A protein surface that mixes hydrocarbon with hydroxyl groups and charges poses a double problem: a partner must cover the nonpolar parts while compensating the polar groups for the water they lose. The site considered here, on an anti-sigma factor antagonist from Deinococcus, is such a surface, and its partner is a 65-residue minibinder that presents two helices. All the structures and outcomes that follow are computed, and none has been measured by experiment.

The target sequence is: MTDPTPRPDGHALSVSGRLDAQTASAFRAALSSHVAAHRGHLYLDLADVSFMDSSALAGVVATLKALRARGDELRLTGAGPAVRELLSLTMLDRVLPLREDMA

The starting binder is: SKTPREIVIEVVLKRFRARVEELDRRNGPVSDERLIELLDAELDALNAIAERLERAEAAAAARNQ

Each variant is made from, and compared with, the template, meaning the best design so far. Replacements always refer to the binder.

With E33D, the binder is expected to bind about as tightly as before. Glu33 has no steady contact with the target, whereas Asp33 forms a salt bridge with the target's Arg68. The binder's Asp32 loses its own bridge to that arginine, so one carboxylate seems simply to stand in for another. The template is unchanged.

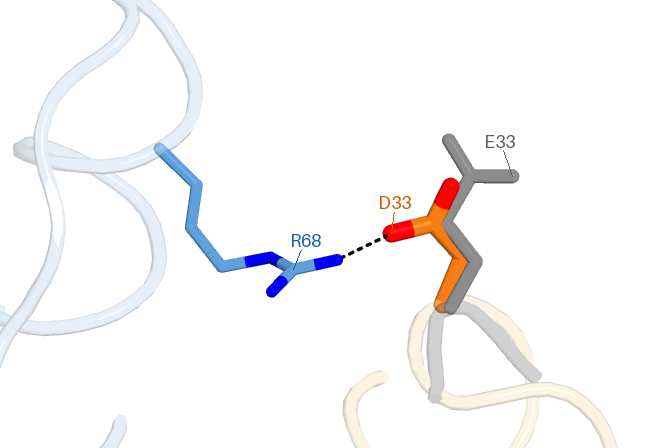
The E33D replacement beside target Arg68, with the old side chain gray, the new one orange and target residues blue. These views use one predicted model apiece and draw its polar contacts as dashes; the text counts only contacts that most of the models share.

Introducing L43K decreases the predicted affinity. Leu43, on the second helix, rests against the target's Ser54, Leu57, Ala58 and Val61; lysine keeps only Leu57 and Ala58. The salt bridge from binder Arg5 to target Asp53 also disappears, as does a hydrogen bond from binder Asn47 to the backbone of target Ser54. A charged amine probably sits poorly on this largely nonpolar patch, and Leu43 stays.

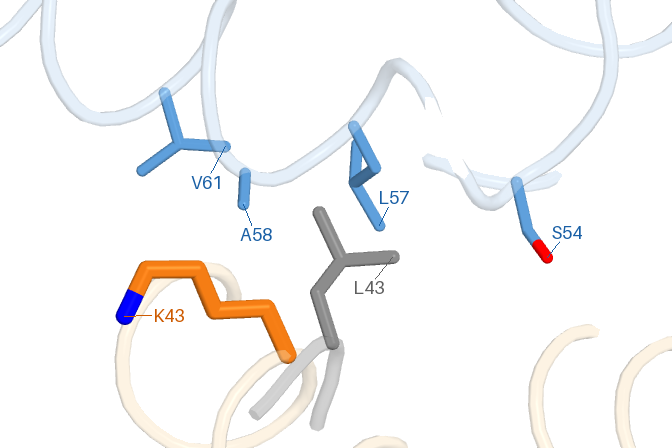
L43K with target Ser54, Leu57, Ala58 and Val61.

What D32E produces in the model is essentially unaltered binding. Glutamate, like aspartate, pairs with the target's Arg68 and lies against its Val95. The position evidently has room for another methylene but gains nothing from it, and the template keeps Asp32.

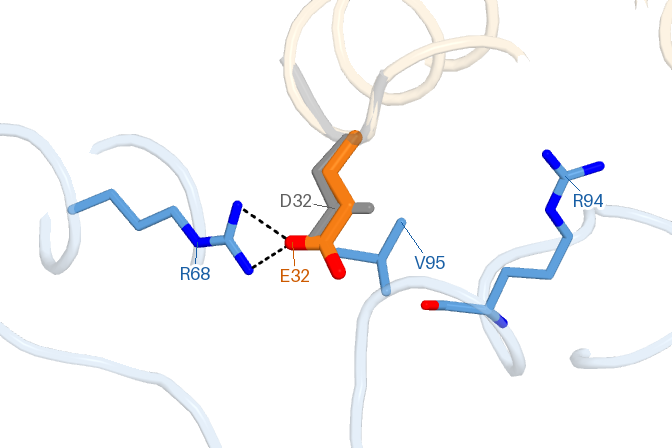
D32E with target Arg68, Arg94 and Val95.

With I9V+L35Y, the binder is expected to bind less tightly. Either residue at position 9 only grazes the target's Ser54. Tyr35 retains leucine's contacts with target Met91 and Arg94 and hydrogen-bonds to the backbone of Thr90, but gives up Val95. The binder's Phe16, Val20 and Leu43 also lose packing contacts. The ring may push the surfaces apart, although the two replacements cannot be judged separately. Neither is kept.

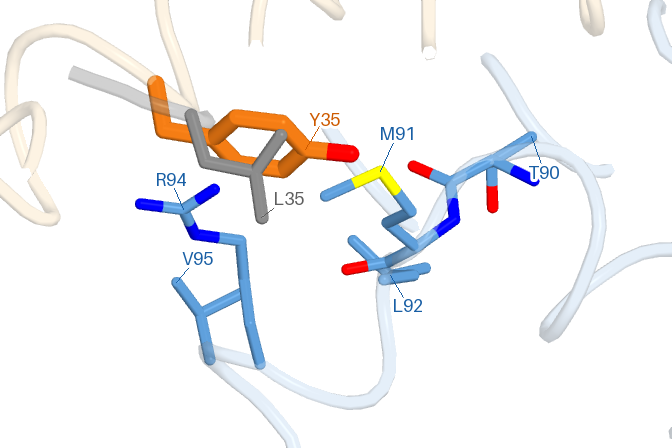
L35Y with target Thr90, Met91, Leu92, Arg94 and Val95.

Introducing A48P+E51D increases the predicted affinity. Position 48, on the second helix, makes no steady target contact as alanine or proline, and Asp51 merely brushes the target's Ala21 and Ser55, where glutamate had no lasting contact. These contacts do not explain the gain. Proline might alter the helix's course, but neither replacement can be credited alone. This variant becomes the template.

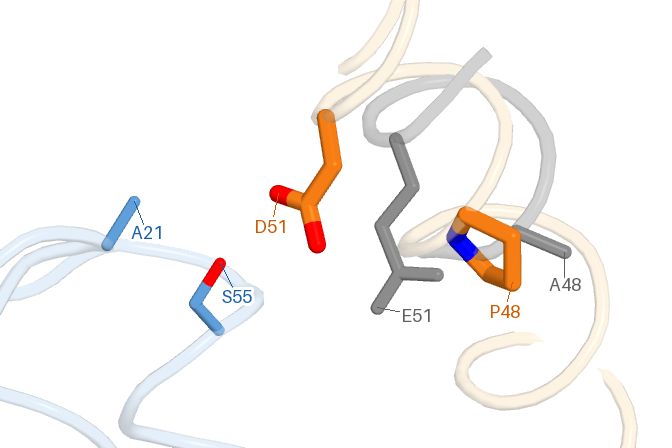
A48P+E51D with target Ala21 and Ser55.

What L35F+I36L produces is weaker predicted binding. Phe35 adds the target's Leu92 and Arg94 to the Met91 and Val95 that leucine touches in this template. Leu36, however, keeps target Leu64 and Lys65 while losing Arg68 and Val95, and the hydrogen bond from binder Arg17 to target Ser88 breaks. Shape may matter more here than added nonpolar area, though either replacement could be responsible. Both are discarded.

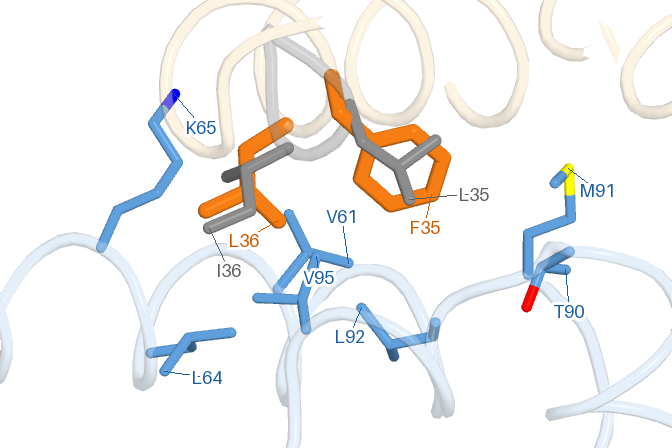
L35F+I36L with target Val61, Leu64, Lys65, Thr90, Met91, Leu92 and Val95.

With I36M+L39K, the binder is expected to bind far less tightly. No reliable bound arrangement emerges, so the new contacts are unknown. In the template, Ile36 covers the target's Leu64, Lys65, Arg68 and Val95, while Leu39 nestles among its Val61, Thr90 and Leu92. Burying lysine's charge there is a plausible cause, but methionine may contribute. The template stands.

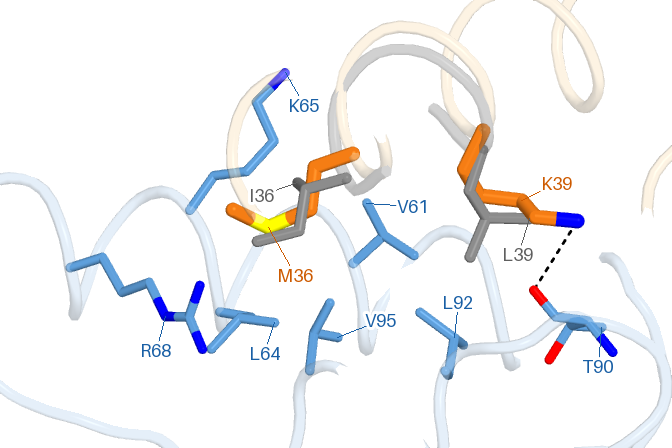
I36M+L39K with target Val61, Leu64, Lys65, Arg68, Thr90, Leu92 and Val95.

Introducing K14F+D40P greatly decreases the predicted affinity, and again the binder cannot be placed with confidence. The template's Lys14 only skims target Leu89, but its Asp40 touches target Val61 and forms a salt bridge with Lys65. Proline removes that charge and, lacking an amide hydrogen, could distort the helix within the interface. The phenylalanine's share is unknown, and neither replacement is retained.

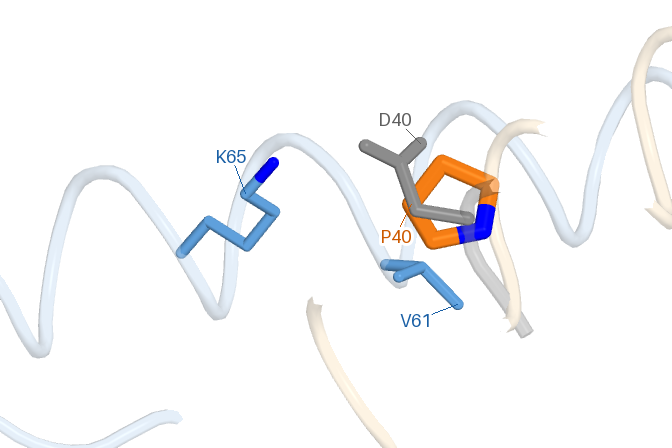
D40P with target Val61 and Lys65.

What I36E produces, according to the model, is weaker binding. Glu36 still touches the target's Leu64 and Val95 and gains a salt bridge with Arg68, but loses isoleucine's packing against Lys65 and Arg68. The ion pair apparently does not repay the loss of a branched hydrocarbon covering the nonpolar stems of these basic residues. Ile36 remains.

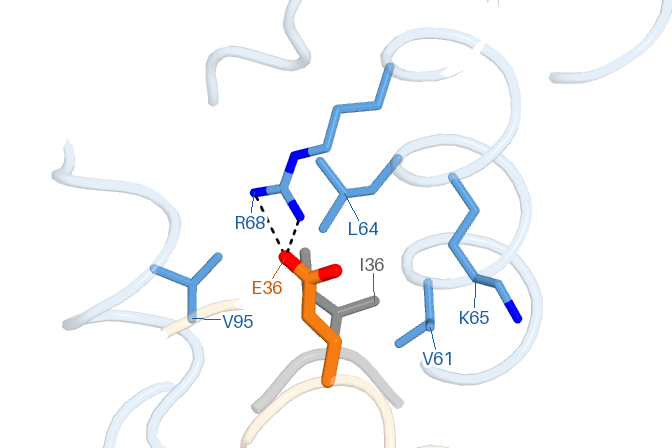
I36E with target Val61, Leu64, Lys65, Arg68 and Val95.

With R5W, the binder is expected to bind less tightly. Arg5, on the first helix, forms a salt bridge with the target's Asp53 and a hydrogen bond to its Ser55; tryptophan makes only glancing contact with Asp53. The binder's Glu10 also comes near the like charge of target Glu85. A neutral indole seems a poor substitute for guanidinium at this polar end of the site, and arginine is kept.

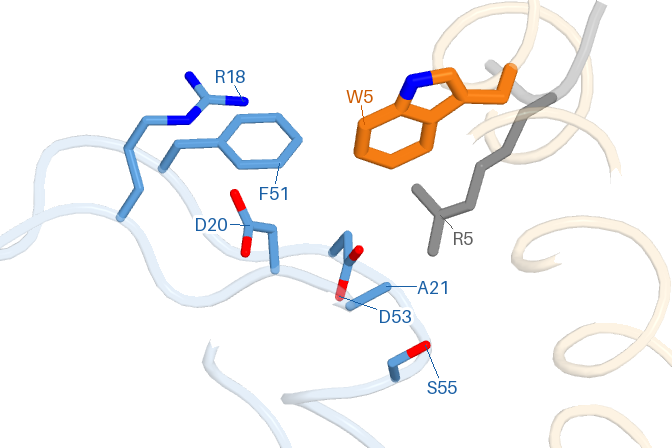
R5W with target Arg18, Asp20, Ala21, Phe51, Asp53 and Ser55.

Introducing F16L+D32I lowers the predicted affinity. Phe16 lies on the target's Thr90, whereas Leu16 meets Met91 instead. Ile32 touches target Val95, as aspartate does in this template, but cannot pair with the nearby Arg68. Binder Leu13 gains contact with target Leu89, while Arg17 loses its hydrogen bond to target Ser88. The cost could come from either position, and the template is unchanged.

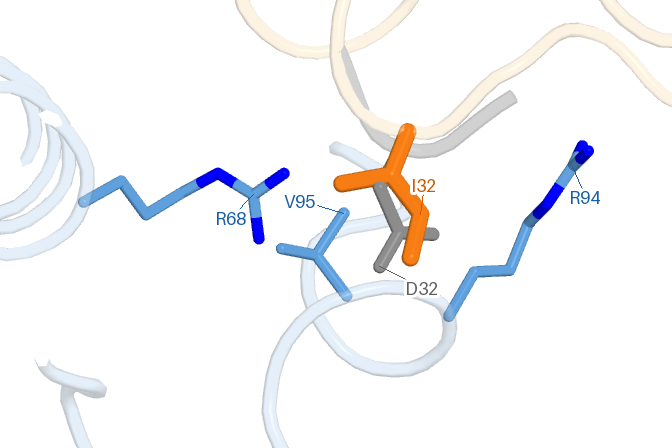
D32I with target Arg68, Arg94 and Val95.

What I9Q produces is tighter predicted binding. Ile9 hardly reaches the target's Ser54, but glutamine lies against Asp53 and Ser54 and hydrogen-bonds to both the backbone and the hydroxyl of that serine. Binder Arg5 also gains packing on Asp53 and a hydrogen bond to Ser54. An amide can satisfy polar groups that hydrocarbon cannot, which probably outweighs the loss of Leu43's contact with Ser54 and the approach of binder Glu10 to target Glu85. This variant becomes the template.

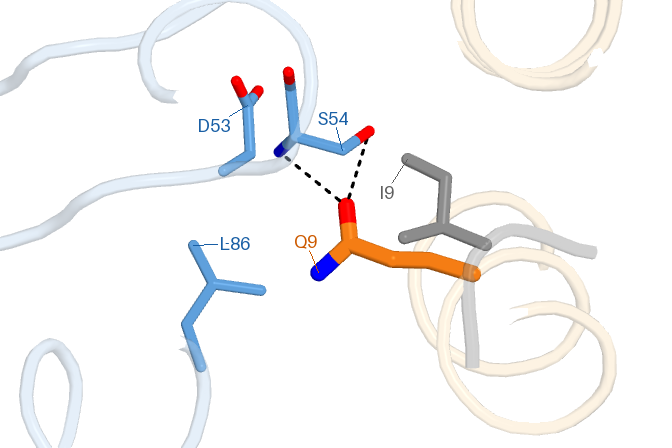
I9Q with target Asp53, Ser54 and Leu86.

With L39F, the binder is expected to bind much less tightly. Phenylalanine keeps leucine's contacts with the target's Val61, Thr90 and Leu92 and even adds Leu57. Yet hydrogen bonds vanish elsewhere, from binder Arg17 to target Ser88 and from binder Asp51 to target Ser55, the latter being present in the current template. The ring may be too bulky to let the helices settle. Leu39 stays.

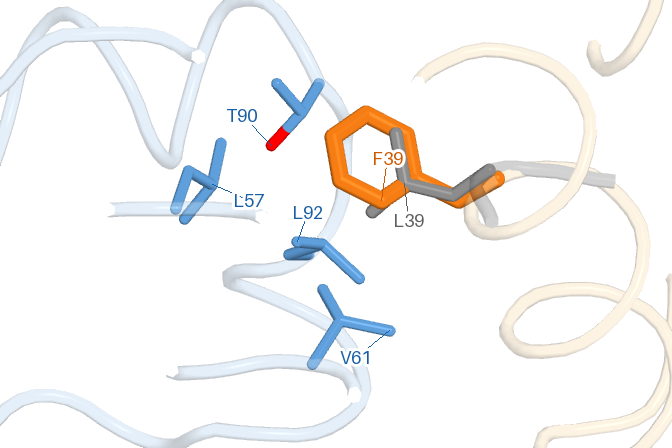
L39F with target Leu57, Val61, Thr90 and Leu92.

Introducing R15K leaves the predicted affinity about the same. Neither side chain at this position on the first helix makes steady contact with the target, and the positive charge is conserved. The template keeps arginine.

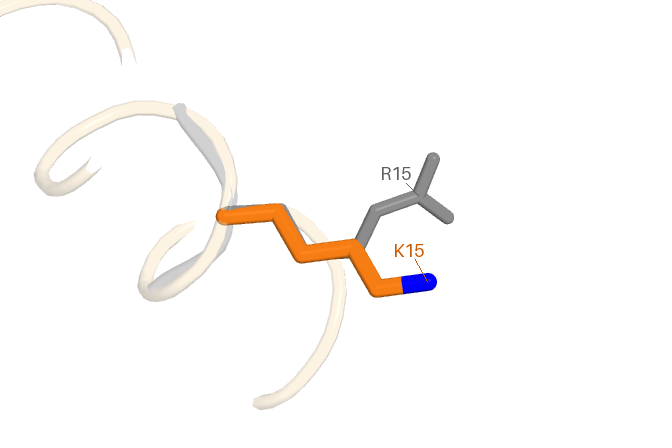
R15K, with no target residue close enough to be drawn.

What A50L+E54D produces in the model is nearly unaltered binding. Unlike alanine, Leu50 grazes the target's Ser54, and shortening the binder's Glu54 withdraws its charge from target Asp53. Binder Leu43 regains Ser54, but Arg5 loses its hydrogen bond to that serine and its packing on Asp53, and Asp51 lets go of target Ser55. Gains and losses may cancel, and the pair is not adopted.

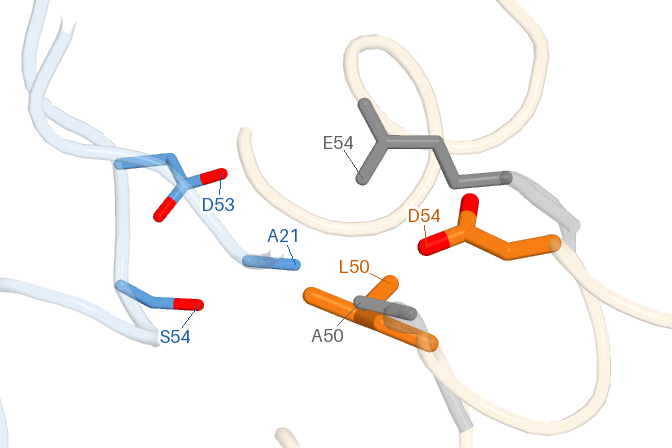
A50L+E54D with target Ala21, Asp53 and Ser54.

With E33D+A62R, the binder is expected to bind about as tightly as the template. Asp33 again takes over the salt bridge to target Arg68 from the binder's Asp32, while position 62 has no steady target contact as alanine or arginine. Neither replacement is carried forward.

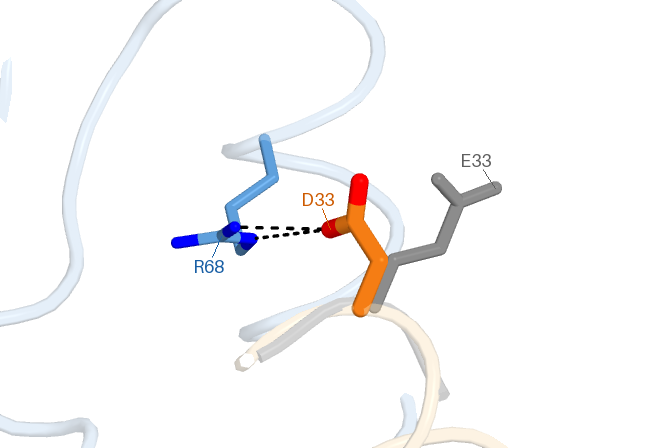
E33D with target Arg68.

Introducing L13G decreases the predicted affinity. Leu13 rests on the target's Leu89 and Thr90, whereas glycine scarcely touches Leu89. Binder Phe16, Leu43 and Leu46 gain contacts, but Lys14 leaves target Leu89 and Arg5 loses its hydrogen bond to target Ser55. Glycine probably both uncovers nonpolar surface and loosens the first helix, so leucine is retained.

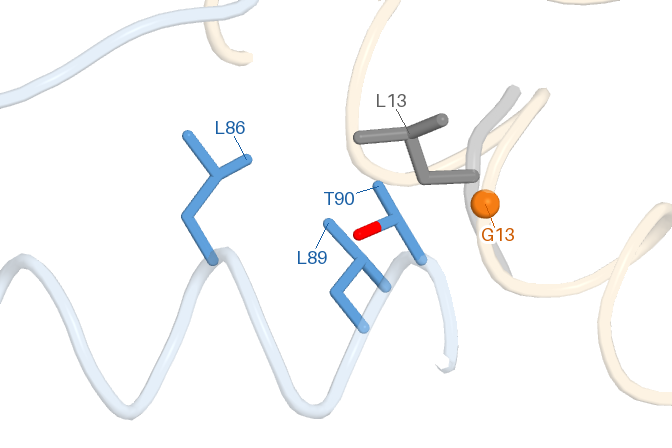
L13G with target Leu86, Leu89 and Thr90.

The best design overall carries I9Q+A48P+E51D. It is predicted to bind more tightly than the starting binder, and its interface is modelled with confidence.

Its sequence is: SKTPREIVQEVVLKRFRARVEELDRRNGPVSDERLIELLDAELDALNPIADRLERAEAAAAARNQ

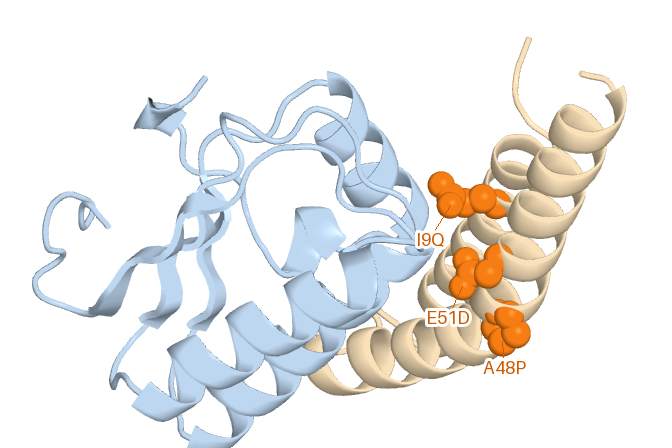
The final complex, with the target pale blue, the binder pale orange and the side chains that differ from the start as orange spheres.

The predictions favor a nonpolar center of closely fitted, branched side chains. Binder Leu13 covers the target's Leu89 and Thr90, Ile36 its Leu64 and Val95, Leu39 its Val61 and Leu92, and Leu43 the surface around Ala58. Leu35 and Phe16 complete the cover near target Thr90 and Met91, although the evidence for them comes only from paired replacements.

Around this center, the predictions favor matched polar groups. The target's Asp53, Ser54 and Ser55 are served by arginine at binder position 5 and amides at 9 and 47, with Pro48 and Asp51 favored as a pair. Binder Arg17 hydrogen-bonds to target Ser88. Carboxylates at binder positions 24, 40 and either 32 or 33 meet the target's Arg94, Lys65 and Arg68, respectively.

The replacements to avoid, on these predictions, are a charge at 36 or 43, an aromatic ring at 5 or 39 and glycine at 13, and less certainly a ring at 35, lysine at 39 and proline at 40. An added contact appears to help only when the surrounding fit survives it.